# A minibinder on the helical face of a DUF433 protein

The binder covered a largely nonpolar surface on a DUF433 domain-containing protein from a Candidatus Lokiarchaeota archaeon, formed by several helices and bordered by loops. The 89-residue minibinder laid its second helix across this surface, with its first helix along one edge. Every structure and binding effect described here was a computational prediction, not a measurement.

Target sequence: MSDLIESNPEILGGKPVIKGTRIPVALIYELVGLNYAIDEIQKEYPHLDRQILLKVIELGNDALKNLSQVNLDNILSKEVQ

Starting binder: GEEEEELREALAKIIRKLIIVIQKLKSEAKKSPKISKIVRRAFFKIHFIAIEIKIFPKSMSEEQKEEYLKEQKKELEELLKELEKLLKQ

Structure prediction before any mutation:
Amino acid sequence: MSDLIESNPEILGGKPVIKGTRIPVALIYELVGLNYAIDEIQKEYPHLDRQILLKVIELGNDALKNLSQVNLDNILSKEVQ
Amino acid sequence: GEEEEELREALAKIIRKLIIVIQKLKSEAKKSPKISKIVRRAFFKIHFIAIEIKIFPKSMSEEQKEEYLKEQKKELEELLKELEKLLKQ
């Protein structure tokens, strides 16, 4: 998780960003929530690799599983294609 | 601290309820693009909250963590209420 996401007080007040960028993780999840496909996100942020975006989403699935103790694999795989 | 742990547990409980309601709304979401949008945004909002509370920066005080958790608890309680209304429509 820490390899892909970082929190630096000097960047957006410490809000989680994609490592090496100023792009908030919140923005990625907002766009996915608005039904943006990964390719559409890449049009807005061409420097974000598809693998990075998919791993960020996977990390959220894992974090939510750990917090809620609910298996989300079937739900999440359908929502992000 | 003890208060942070209580807030995390309360948040986890609300999130479990949200996941159940989201699953129950799947059939309604298929019929309504409006409900589909609400459900999808809710689903990915709880994912982001799970990440954010896992990665609190070390510069964040215990008081700041507790305030964030209280804020999210209120937000998710309102979201749960909204989604439960959609089940009753």

Each variant was built on the template, meaning the best design up to that point. All substitutions were in the binder.

## Along the second helix

The first variant combined F to I at position 44 with P to F at position 57. Binder F44 had rested against the target's Y29, V32, G33, L76, E79 and V80, while P57 only grazed target S7 and G14. The pair rendered the binder far less sticky in the prediction. No reliable pose emerged. Losing a broad ring was a plausible cause, though replacing the proline may also have mattered.

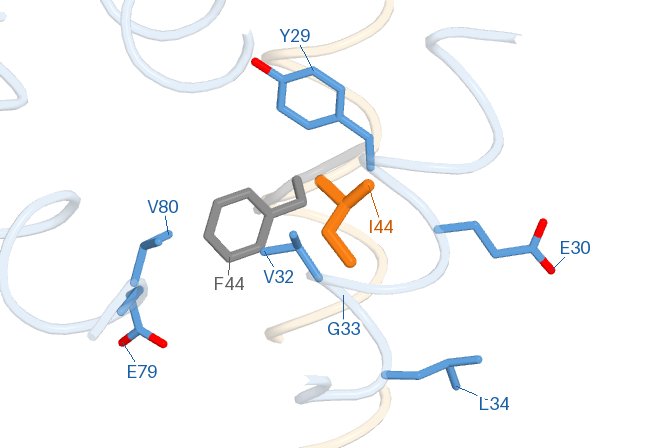
F to I at position 44, laid onto the template's pose near target Y29, V32, G33 and V80, with the old side chain gray, the new one orange and target residues blue. These views use one predicted model apiece and draw its polar contacts as dashes; the text counts only contacts that most of the models share.

Next came K to R at position 54 and I to N at position 55. Both original residues touched the target's M1, and the isoleucine also met its I5. This form was predicted to perform far worse than the template. It could not be placed with confidence, perhaps because asparagine suited that greasy patch poorly.

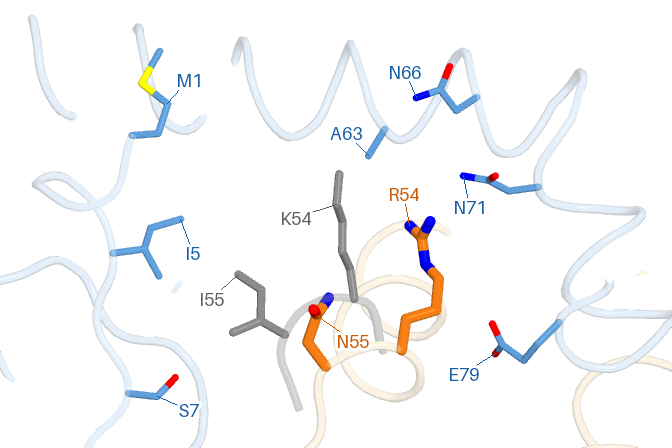
K to R at position 54 and I to N at position 55, with target M1, I5 and S7.

R to L at position 8 was paired with I to F at position 51. The arginine, on the first helix, had brushed target L67; the isoleucine lay among target I5, Y29, L59 and G60. Together they seemed to help predicted binding, and both entered the template. Binder L8 remained peripheral, while F51 traded target Y29 for P16 and V25. The ring may have filled this nonpolar pocket more fully, although its effect was not isolated.

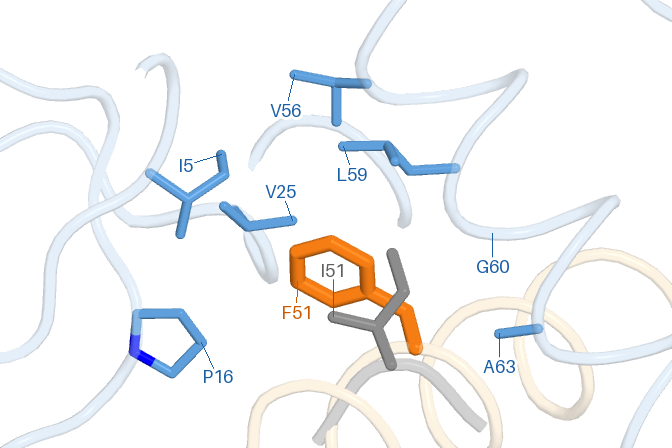
I to F at position 51, among target I5, P16, V25, L59 and G60.

## The flanks of the interface

A to E at position 12 came with R to Q at position 41, where the old side chains touched target L67 and L34, respectively. These substitutions were expected to weaken the complex, and neither was kept. Both contacts survived, and the glutamate added a hydrogen bond to target N71, but binder F51 lost touch with target G60. A charge beside leucine may have cost more than the bond returned.

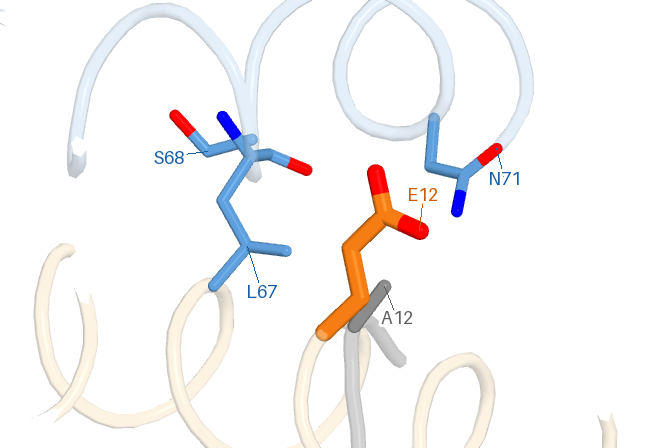
A to E at position 12, beside target L67, S68 and N71.

Another variant carried R to T at position 16 and F to I at position 43. The arginine had hydrogen-bonded to the backbone of target S68, and the phenylalanine leaned on target I75. This variant was likely to bind far less avidly than the template. Its pose was too uncertain to read. Both replacements are shorter and branched at the beta carbon, so lost reach or less stable helices could have been responsible.

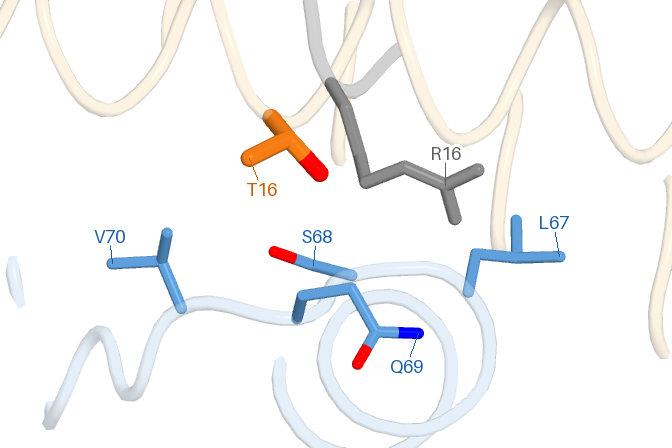
R to T at position 16, near target L67, S68 and V70.

## The central surface and its rim

H to M at position 47 was made alone, at a site touching the target's Y29, N61 and L64. The variant was predicted to gain affinity and became the template. Methionine kept target Y29 and N61 and met G60 in place of L64. A flexible, nonpolar chain probably fitted this partly buried spot better than histidine, whose nitrogens need hydrogen-bonding partners.

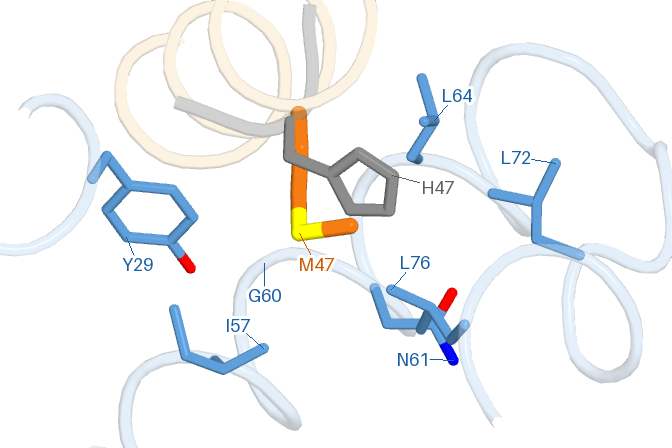
H to M at position 47, with target Y29, G60, N61 and L64.

A to E at position 50 was then combined with F to W at position 51. The alanine sat against target A63 and L64, and the phenylalanine occupied the pocket lined by target I5, P16, V25, L59 and G60. The modelled binder came out far less sticky. No dependable pose was found. Either a buried carboxylate or an oversized ring could have pushed the surfaces apart.

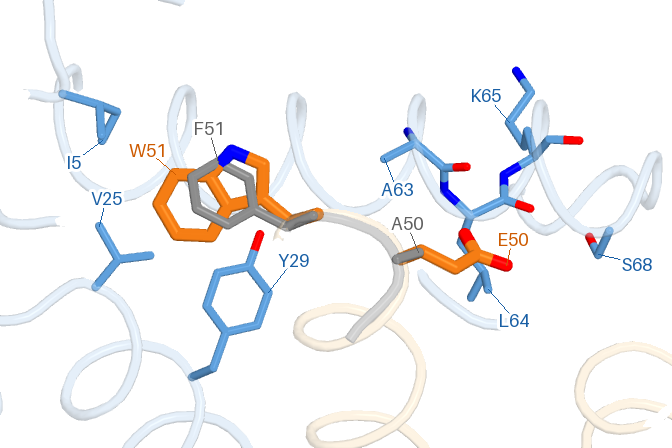
A to E at position 50 and F to W at position 51, laid onto the template's pose near target I5, V25, A63 and L64.

L to M at position 8 accompanied F to W at position 43. The leucine skimmed target L67, and the phenylalanine touched target L72 and I75. This form performed on a par with the template in the prediction, so the template stood. Methionine stayed marginal, while tryptophan additionally reached target L64. The rim apparently had room for extra bulk without rewarding it.

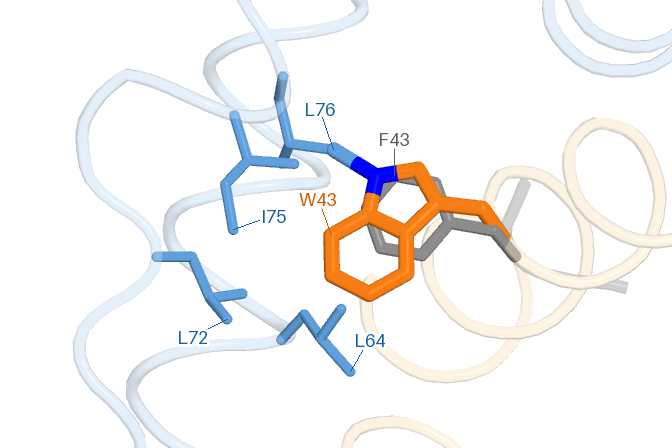
F to W at position 43, against target L64, L72 and I75.

## Around target Y29 and G33

The next variant joined R to N at position 40 with F to Y at position 44. Binder R40 had hydrogen-bonded to target N35 and the backbones of V32 and E79, and formed a salt bridge with E79. Binder F44 spanned the target from Y29 to V80. The pair seemed not to matter for predicted binding and was set aside. Asparagine lost the bridge but bonded to target N35 and the backbones of V32 and G33. Tyrosine kept only target Y29, V32 and G33. New backbone hydrogen bonds, including one from binder K26 to target N74, may have offset the losses.

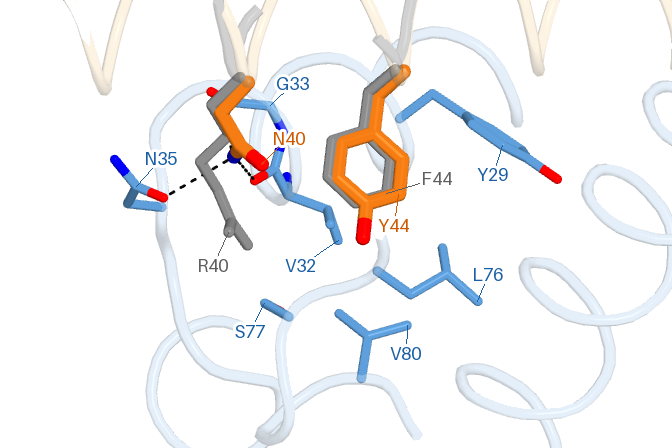
R to N at position 40 and F to Y at position 44, with target Y29, V32, G33 and N35.

F to Y at position 44 appeared again, now with R to Y at position 16, where arginine rested on target S68. This combination was expected to weaken the complex and was dropped. Binder Y44 touched target Y29, V32, G33 and I57, while Y16 lay against target L72 and I75. Since Y44 had been tolerated before, suspicion fell on position 16, although N40 could have masked a cost earlier.

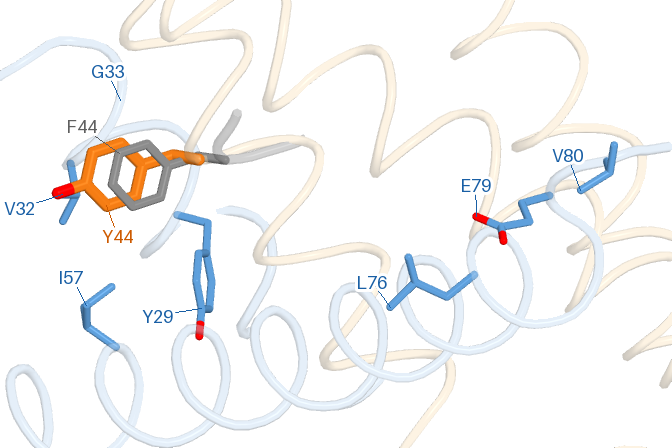
F to Y at position 44, near target Y29, V32, G33 and I57.

F to R at position 44 was tried with I to V at position 53. The phenylalanine still covered its broad patch around target G33, whereas the isoleucine scarcely reached target L67. The variant was likely to bind far less avidly than the template. Arginine merely grazed target G33, valine made no lasting contact, and binder R40 lost its bond to the backbone of target V32. The charged chain probably could not replace a flat, nonpolar ring.

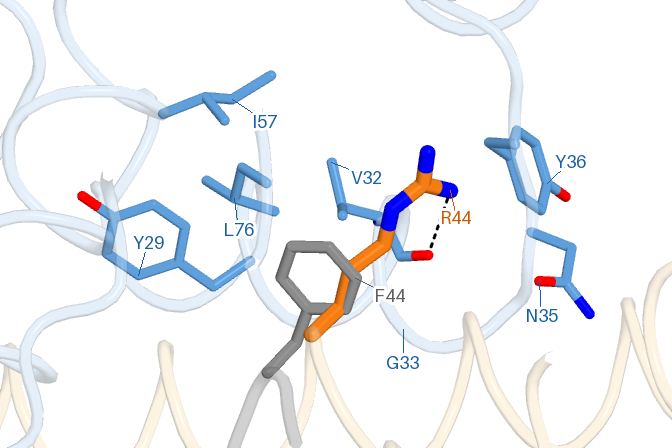
F to R at position 44, with target Y29, V32, G33 and N35.

## The pocket beside target L59

R to P at position 16 came with F to Y at position 51. The arginine had contacted target S68, and the phenylalanine filled the pocket between target P16 and L59. The variant was predicted to lose a great deal of affinity. Proline still touched target S68, but tyrosine retained only target V25 and L59, and binder A12 left target L67. Proline may have distorted the first helix, and a hydroxyl may have been unwelcome in the pocket.

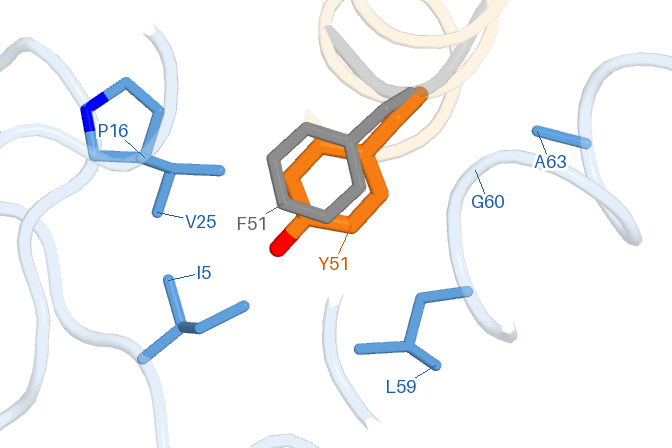
F to Y at position 51, with target I5, P16, V25, L59 and G60.

F to L at position 51, in that same pocket, was paired with F to Q at position 56, which had no steady target contact. These made the modelled binder stickier, and both were carried forward. Leucine settled against target Y29, L59, G60 and A63, and binder M47 reached target I57, while the glutamine made no stable contact. Leucine may have let the helix seat better, though removing an unused aromatic group could also have helped.

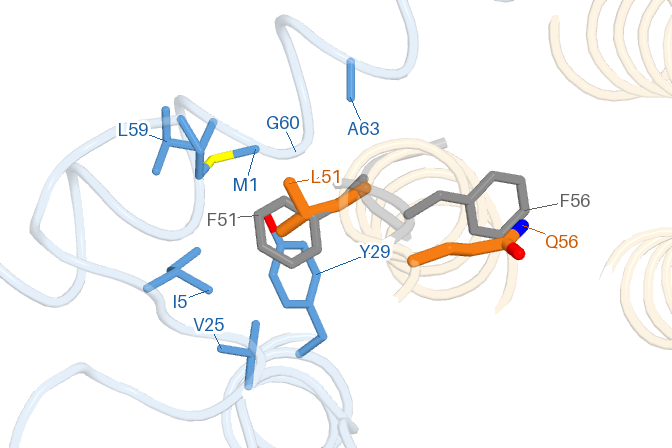
F to L at position 51 and F to Q at position 56, with target Y29, L59, G60 and A63.

## From target E79 across to the K15 loop

F to W at position 44 was combined with F to R at position 48. The first ring touched target Y29, V32, G33, E79 and V80; the second covered target V25, A26 and Y29. This form was predicted to perform about as well as the template, which was retained. Tryptophan held target Y29, V32 and G33 and added I57. Arginine kept only target A26 and approached the like charge of target K15, but binder E52 gained a salt bridge to that lysine, possibly compensating.

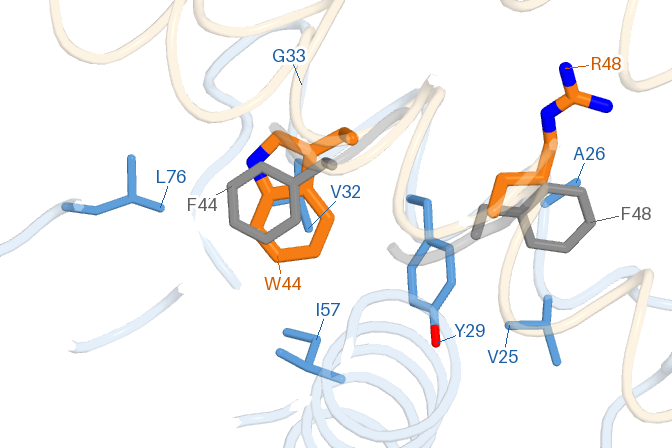
F to W at position 44 and F to R at position 48, with target V25, A26, Y29 and G33.

F to K at position 43 went with F to Y at position 48. These rings had lain on target I75 and on target V25, A26 and Y29, respectively. The pair seemed to help predicted binding and joined the template. Lysine formed a salt bridge with target E79, and tyrosine preserved the old ring's contacts. Binder E52 also paired with target K15, and Q56 reached target G14. Complementary charges at both edges plausibly helped, though the two substitutions could not be separated.

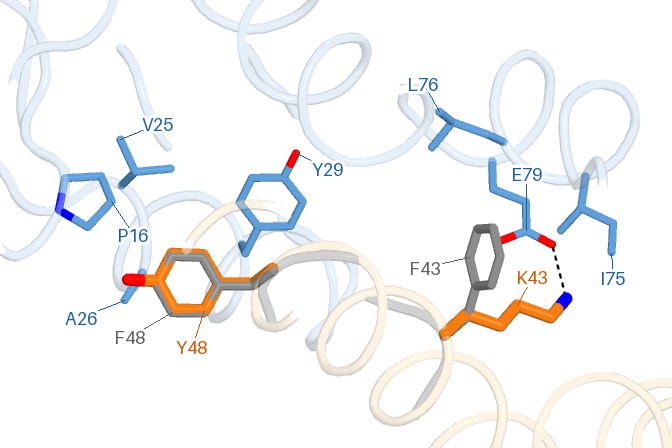
F to K at position 43 and F to Y at position 48, with target V25, A26, Y29 and E79.

F to M at position 44 was then paired with L to I at position 51. The phenylalanine contacted target Y29, V32, G33 and V80, and the leucine met target Y29, L59, G60 and A63. The substitutions were expected to weaken the complex and were not adopted. Methionine lost target V80, and isoleucine exchanged target A63 for P16. Both remained nonpolar, so shape was the likelier issue.

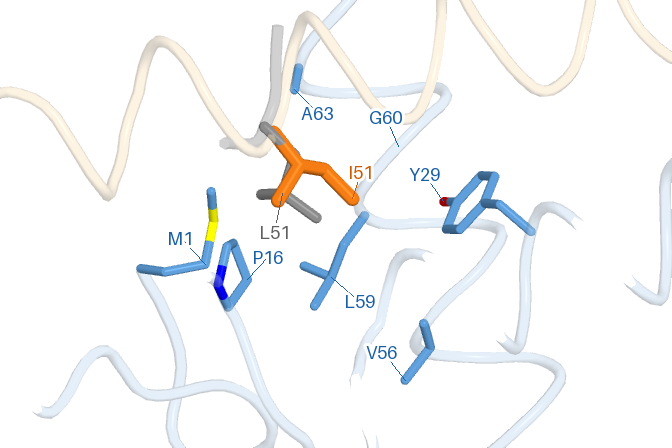
L to I at position 51, among target P16, Y29, L59, G60 and A63.

I to P at position 55 was combined with Q to Y at position 56. The isoleucine lay on target P16, while the glutamine touched target G14 and K15 and hydrogen-bonded to the backbone of G13. The variant was likely to bind far less avidly than the template. Neither new residue held a steady contact. Proline may have disrupted the end of the helix, and tyrosine did not reproduce the hydrogen bond.

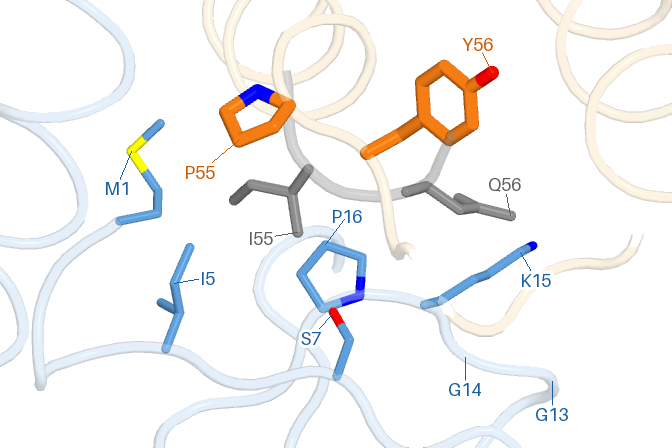
I to P at position 55 and Q to Y at position 56, beside target G13, G14, K15 and P16.

## The interface as a whole

The best design was the template that introduced K43 and Y48, and it also carried L8, M47, L51 and Q56. It had a confidently modelled interface and was predicted to bind far better than the starting design.

Final binder: GEEEEELLEALAKIIRKLIIVIQKLKSEAKKSPKISKIVRRAKFKIMYIALEIKIQPKSMSEEQKEEYLKEQKKELEELLKELEKLLKQ

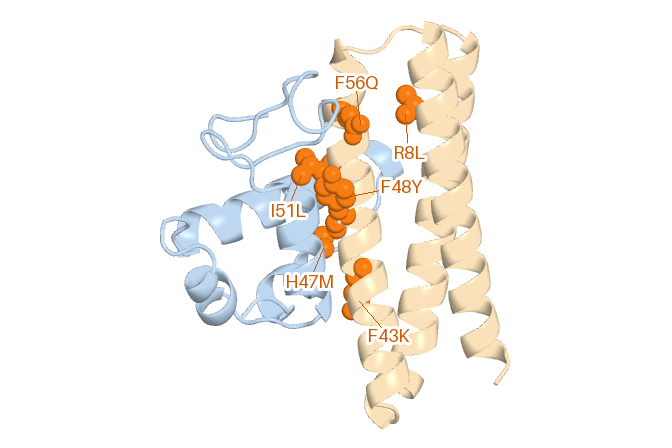
The final complex, with the target pale blue, the binder pale orange and side chains that differ from the start as orange spheres.

The predictions favored a nonpolar stripe along the binder's second helix. Position 44 suited an aromatic ring over target Y29, V32 and G33, and position 47 suited methionine, the only substitution tested alone. The best design placed tyrosine 48 over target V25 and A26, a small alanine 50 against target A63 and L64, leucine 51 beside target L59, and isoleucine 55 on target P16.

At the edges, the predictions favored lysine 43 near target E79, glutamate 52 near target K15, glutamine 56 by the target's G13 backbone, and arginine 16 at target S68. They disfavored variants with nonaromatic residues at 44, tryptophan or tyrosine at 51, glutamate at 12 or 50, asparagine at 55, or proline in either helix, although each of those warnings came from paired substitutions.